Side-chain substitutions in a minibinder for an MmyB-like ligand binding domain

The target is an actinomycete protein containing an MmyB-like transcription regulator ligand binding domain, and its sequence, possibly just one domain, is: MSTVPVFVQNGRLDPIAANHLGRALFCFLFEDPERPMNAARFVFLDARAQDFYRDWESTAEQIVAILRTILHTEAGRNPYARALTDLVGELSTRSDQFRTLWASHIVRERRTGIKSIHHPIVGDLDLTYEGMQLAAEPELLLLAYAGVPGSASSDGLQLLAGWVAGKEYPSGAAISVQGNETATGA

The starting design is a 69-residue minibinder: ERIRVFGPIEEIGKPGRPLQVVIVNGTARLVPVTEEEAEQIQRLAEEQSEDSVEALEEFLEELERRQRR

The predicted pose of the binder on its target:
């Protein structure tokens, strides 16, 4: 049905909702489905993040920009304000890369762009993404990803969707089928 | 596109409670739906007309009223 991975994260950047393809795309966050990993903690503290995000530096900058924006614009009104401050403190203590980026005062709030991923099941994906605030709950961020139509990344998402549905793809299968694949972009 | 739809999605720890993501003219909403309601939203999104936008907004308001009780 849908080949668009989607998930929602709260004002502390914890995943709170996702479709099956979204969980599969960000598989390292959802290894414990009852307690998914915080996105900022994954990026800065998990050793697998720099292999997973081929564009790790861009991703890290985006995380810092998001955290800074939330802290500056919603202090006192964000129900996650204390938890978010604690998260920033933890990351500052445990990650030199976070401290450096935080000190640089990056404030680029980019809600669209390209995310370059090395996925452990389907390999390299270059996905367009779109981040959207929810109207009734502006601290929540919805994230949707798509492959460019007709691209290898669109094929890769289709393979991942099939793998999720039944694990039907053999090991080492190339992304070669173009027939009925449909990428729905943002 | 006037209407974009993603989902249904499920909250962490709440399986079987689908939420539909609906974006109307850039405004994103996350609404609890039955399977039938999700299909209706999808059909309206496929039309992409001014009439389907108005129908969808009215439908979303009805769903929100039901949730508020």
């Amino acid at each position: 049905m849908s080949t668009v991975p989607v998930f929602v994260q709260n004002g502390r950047l914890d995943p709170i909702a996702a479709n099956h393809l979204g969980r599969a795309l960000f598989c390292f966050l959802f290894e414990d489905p009852e307690r998914p990993m915080n996105a900022a903690r994954f990026v800065f503290l998990d050793a697998r993040a720099q292999d997973f995000y081929r564009d790790w530096e861009s991703t890290a900058e985006q995380i810092v920009a998001i955290l800074r924006t939330i802290l500056h614009t919603e202090a006192g009104r964000n129900p996650y304000a204390r938890a978010l401050t604690d998260l920033v403190g933890e990351l500052s203590t445990r990650s030199d890369q976070f401290r450096t980026l935080w000190a640089s005062h990056i404030v680029r709030e980019r809600r669209t762009g390209i995310k370059s991923i090395h996925h452990p099941i389907v390999g390299d994906l270059d996905l367009t993404y779109e981040g959207m605030q929810l109207a009734a709950e502006p601290e929540l961020l919805l994230l949707a990803y798509a492959g460019v139509p007709g691209s290898a990344s669109s094929d890769g998402l289709q393979l991942l969707a099939g793998w999720v549905a039944g694990k039907e793809y053999p090991s080492g299968a190339a992304i070669s089928v173009q027939g009925n694949e449909t990428a729905t972009g943002a | 596109e006037r209407i974009r739809v993603f989902g249904p999605i499920e909250e962490i720890g709440k399986p079987g409670r689908p939420l539909q993501v609906v974006i109307v003219n850039g405004t994103a909403r996350l609404v609890p739906v039955t399977e039938e309601e999700a299909e209706q939203i999808q059909r309206l999104a496929e039309e992409q007309s001014e009439d389907s936008v108005e129908a969808l907004e009215e439908f979303l308001e009805e769903l929100e009223r039901r949730q508020r009780r």

The site on the target consists mainly of strands and loops. It includes Val6 and Val8, the stretch from Pro15 to Arg23, a loop carrying Pro36, the segment from Glu130 to Ala135, and Leu142 and Ala144. The binder meets it with three strands and a loop. Each step makes substitutions in the best binder so far, called the template. All structures and changes in binding are computational predictions, not measurements.

Step 1 puts tryptophan in place of Gly7 and valine in place of Glu10. Computationally, this binder compares very unfavorably with the template. Trp7 only grazes target Asn19 and Leu21, and Val10 retains the backbone hydrogen bond to target Ala18, while binder Leu-sized packing nearby suffers as Ile9 loses target Val6. The first strand may need the flexibility of glycine or the charge of glutamate, but the paired substitutions cannot distinguish these possibilities.

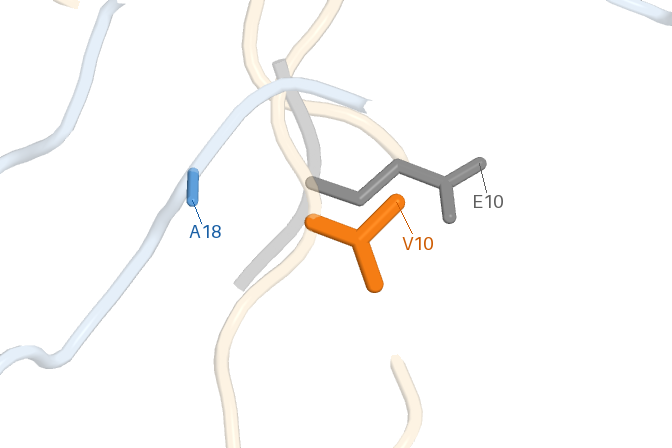
Valine in place of Glu10 beside target Ala18, with the old side chain gray, the new one orange and target residues blue. Here and below, any dashes link polar atoms that lie close in one sampled model; the text goes by what most predictions agree on, which may be fewer bonds.

Step 2 introduces tryptophan in place of Ile12 and leucine in place of Thr27. With these substitutions, predicted binding weakens sharply, and no reliable bound arrangement emerges. In the template, Ile12 lies in a loop, hydrogen-bonds through its backbone to target Ile16, and packs against target Ile16, Ala17, Phe30 and Pro36. Thr27 merely brushes target Ala135. An indole ring may be too large for the space around position 12, although Leu27 could also contribute.

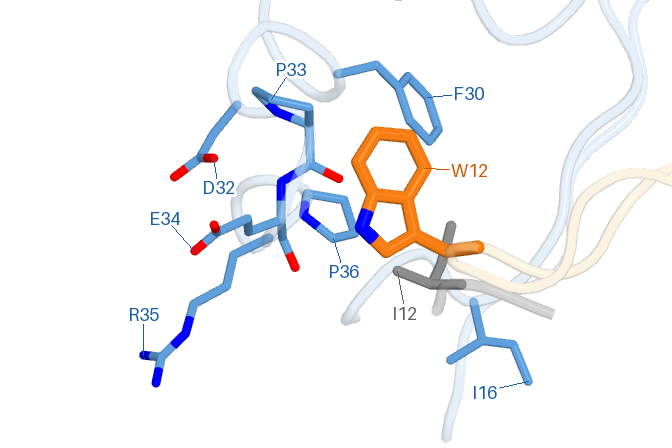
Tryptophan in place of Ile12, with target Ile16, Phe30 and Pro36.

In step 3, the variant with asparagine in place of Arg4 and glutamine in place of Glu11 behaves as a poorer binder in the model. Arg4, on the first strand, forms a salt bridge with target Glu130, whereas the shorter, neutral asparagine finds no stable partner. Gln11 makes the same glancing contacts as the glutamate, so the lost charge pair is the likelier cause.

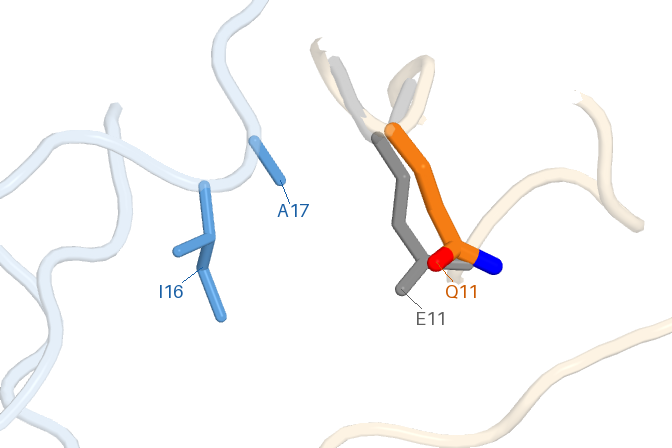
Glutamine in place of Glu11, with target Ile16 and Ala17.

Step 4 combines serine in place of Ile9, phenylalanine in place of Glu11 and tyrosine in place of Ile12. Computationally, this binder fares far worse than the template and cannot be placed on the target with confidence. Ile9 had packed against target Val6, Ala17, Ala18 and Asn19, a largely nonpolar surface that a small, polar serine would cover poorly. Another aromatic ring at position 12 may add crowding.

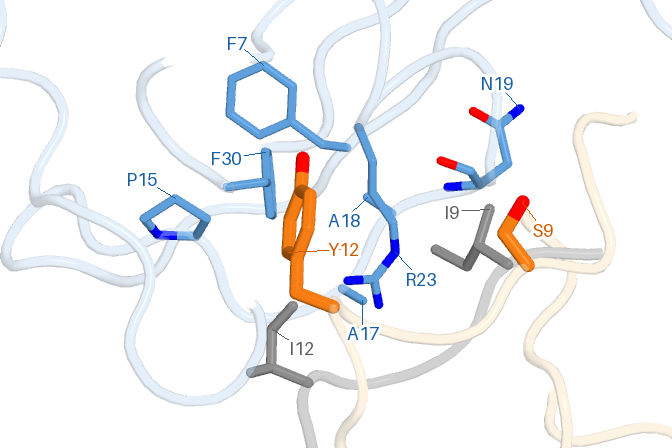
Tyrosine in place of Ile12 and serine in place of Ile9, laid onto the earlier design's pose near target Ala17, Ala18 and Phe30.

Step 5 brings asparagine in place of Val5 and leucine in place of Ile9. With this pair, predicted binding improves, and the variant becomes the template. Position 5 has no steady target contact before or after, and Leu9 packs against the same four target residues as Ile9. Leucine keeps the hydrophobic volume but branches farther from the backbone, which may fit better; the contacts themselves do not explain the gain.

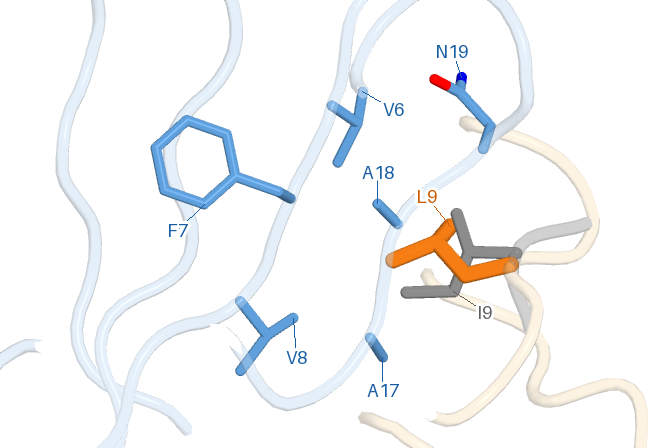
Leucine in place of Ile9, with target Val6, Ala17, Ala18 and Asn19.

In step 6, the variant with leucine in place of Glu10 and isoleucine in place of Val21 is modelled as a weaker binder. Leu10 keeps the backbone bond to target Ala18 and adds one from its backbone to target Arg23. Ile21, on the second strand, still packs against target Leu142, but binder Leu9 loses target Val6. Removing a negative charge near an arginine may be costly, or the larger residue at 21 may displace the binder. The template stays.

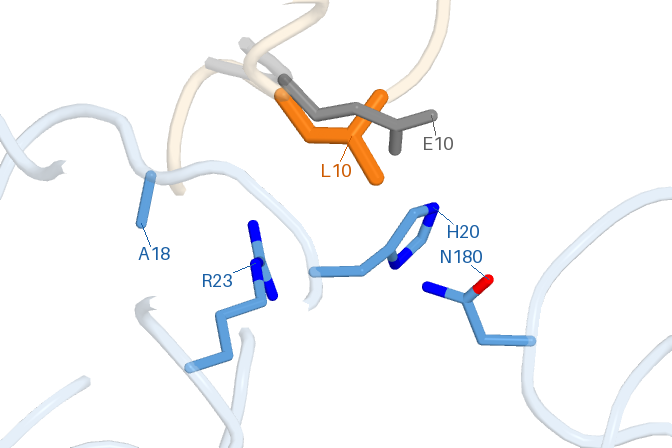
Leucine in place of Glu10, with target Ala18, His20 and Arg23.

Step 7 uses valine in place of Pro8, valine in place of Ile12 and alanine in place of Val21. Computationally, this binder compares favorably with the template and replaces it. Val8 grazes target Asn19 as proline did. Val12 keeps its hold on target Ile16 and Pro36 but gives up Phe30, and Ala21 only skims target Leu142. Meanwhile, binder Phe6 gains packing against target Met132. Smaller side chains may let the binder settle closer, and valine suits a strand better than proline, but no single substitution can be credited.

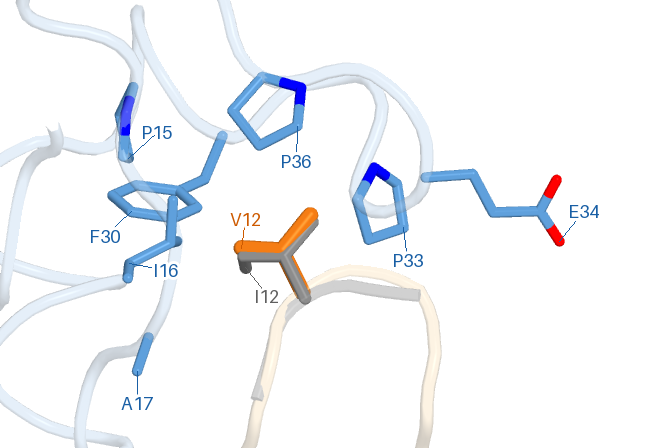
Valine in place of Ile12, with target Ile16, Phe30 and Pro36.

Step 8 sets tryptophan in place of both Gly13 and Arg29. With these substitutions, predicted binding falls steeply, and the model finds no dependable complex. Gly13 in the loop had lightly touched target Pro33, and Arg29 on the third strand had brushed target Leu134. The large rings may not fit there, or the loop may need a backbone shape that glycine adopts most easily.

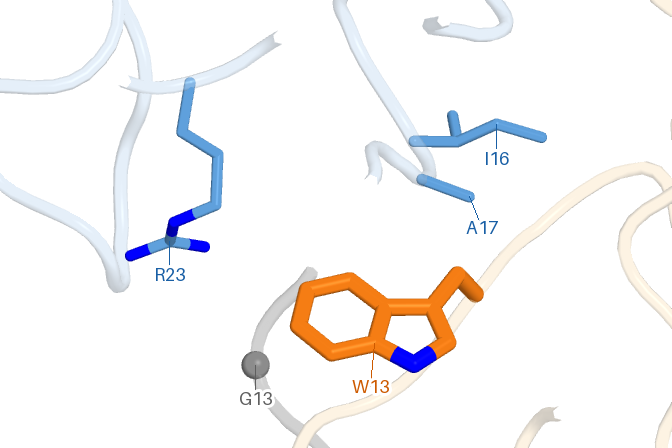
Tryptophan in place of Gly13, laid onto the earlier design's pose near target Ile16, Ala17 and Arg23.

In step 9, the variant with alanine in place of both Val12 and Leu19 behaves as a less effective binder in the model. Ala12 retains the backbone bond and both packing partners of valine, but position 19 loses its slight contact with target Ala17, and binder Phe6 loses target Met132. A methyl group may fill position 12 too sparsely, or Leu19 may help support the binder's own sheet.

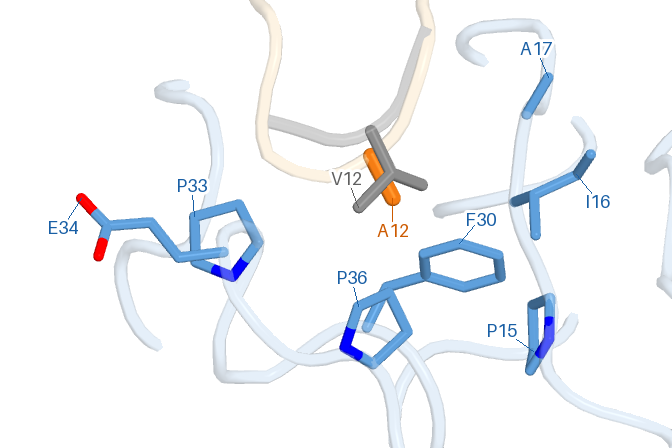
Alanine in place of Val12, with target Ile16, Phe30 and Pro36.

Step 10 alters the third strand, with glutamate in place of Ala28 and tyrosine in place of Leu30. Computationally, this binder compares unfavorably with the template. Glu28 still packs against target Leu134, and Tyr30 meets target Val8 and Leu134 as leucine did. However, the backbone hydrogen bond from position 28 to target Ala135 disappears. Larger, more polar side chains on this hydrophobic patch plausibly push the backbones apart.

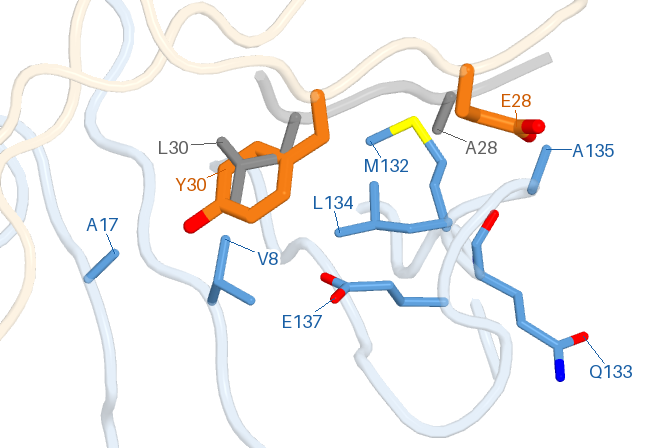
Glutamate in place of Ala28 and tyrosine in place of Leu30, with target Val8, Leu134 and Ala135.

Step 11 has alanine in place of Phe6 and tyrosine in place of Glu11. With these two, predicted binding weakens. The phenyl ring on the first strand had spanned target Val4, Val6, Met132, Leu142 and Ala144, and alanine makes only faint contacts. Tyr11 grazes target Ile16 and Ala17 just as glutamate did, so the uncovered hydrophobic surface probably accounts for the decline.

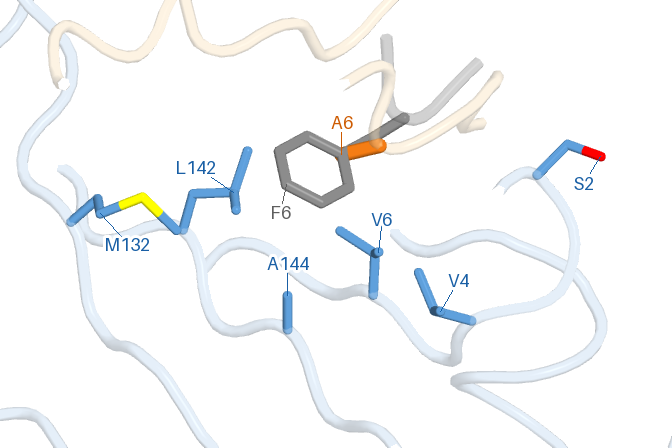
Alanine in place of Phe6, with target Val4, Val6, Met132, Leu142 and Ala144.

In step 12, the variant with methionine in place of Pro18 and valine in place of Ile23 is modelled as an improved binder and becomes the template. Both positions lie on the second strand. Position 18 has no steady target contact in either form, and Val23 loosens the contact with target Met132, while binder Ala21 now packs against target Leu142. Trimming position 23 may allow a closer approach, or removing proline may regularize the strand.

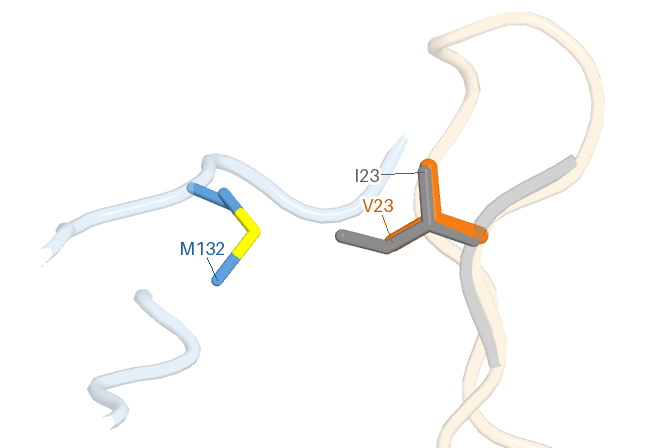
Valine in place of Ile23, with target Met132.

Step 13 puts aspartate in place of Asn25, Gln42 and Glu46. Computationally, this binder is comparable to the template, which is retained. Position 25 lies in a loop and the others in the helix. None contacts the target steadily before or after, consistent with the lack of effect.

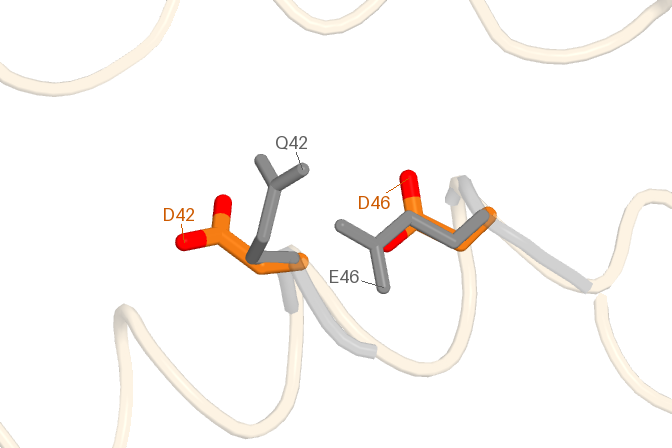
Aspartate in place of Gln42 and Glu46, with no target residue close enough to draw.

Step 14 introduces arginine in place of Gln40 and aspartate in place of Glu47. With these substitutions, predicted binding holds steady, and the template is unchanged. These helix positions also lack stable target contacts, so the added positive charge has no evident partner.

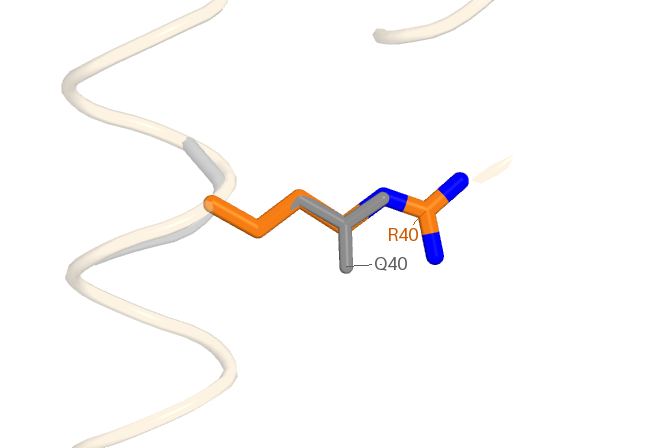
Arginine in place of Gln40, with the old binder laid onto the new pose and no target residue close enough to draw.

In step 15, the variant with lysine in place of Arg4 and glycine in place of Phe6 behaves as a compromised binder in the model. Although still positive, Lys4 packs against target Met1 instead of pairing with target Glu130. Gly6 has no side chain to cover the hydrophobic patch. New packing of binder Leu9 on target Phe7, and of binder Val23 on target Met132, apparently fails to compensate.

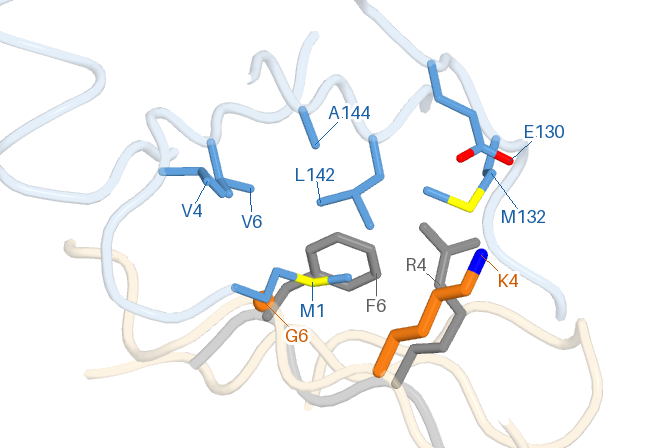
Glycine in place of Phe6 and lysine in place of Arg4, with target Met1, Val6, Glu130, Met132 and Leu142.

The best design is the template from step 12, which carries forward the substitutions of steps 5, 7 and 12. It is predicted to bind far better than the starting design, with a confidently modelled interface, and its sequence is: ERIRNFGVLEEVGKPGRMLQAVVVNGTARLVPVTEEEAEQIQRLAEEQSEDSVEALEEFLEELERRQRR

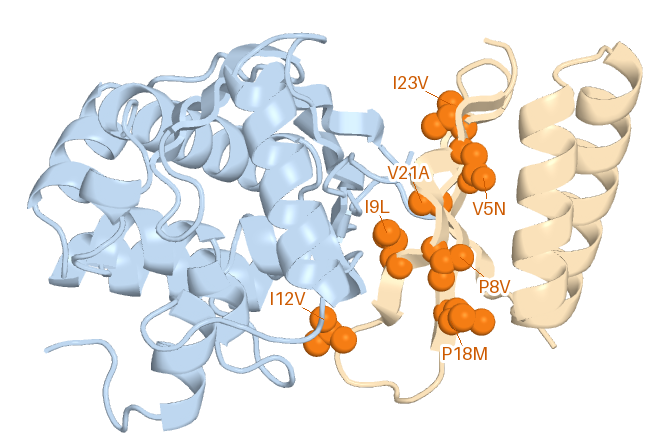
The whole final complex, with the target pale blue, the binder pale orange and side chains that differ from the start as orange spheres.

Because substitutions come in groups, the preferences of individual positions are inferences. The predictions favor a hydrophobic interface held by backbone hydrogen bonds from binder positions 10, 12 and 28 to target Ala18, Ile16 and Ala135, respectively. They favor phenylalanine at binder position 6 over target Val6, Met132, Leu142 and Ala144, leucine at 9 against target Val6 and Ala17 to Asn19, and leucine at 30 against target Val8 and Leu134. Compact nonpolar residues suit the other packing positions: valine at 12, alanine at 21 and 28, and valine at neighboring 23. Two salt bridges complete the modelled interface, binder Arg4 with target Glu130 and binder Glu10 with target Arg23.

The predictions argue against aromatic rings at binder position 12, tryptophan in place of Gly7 or Gly13, shrinking Phe6, replacing either salt-bridging residue, and enlarging positions 28 and 30 with polar groups. The polar exchanges tried on the helix make little computed difference.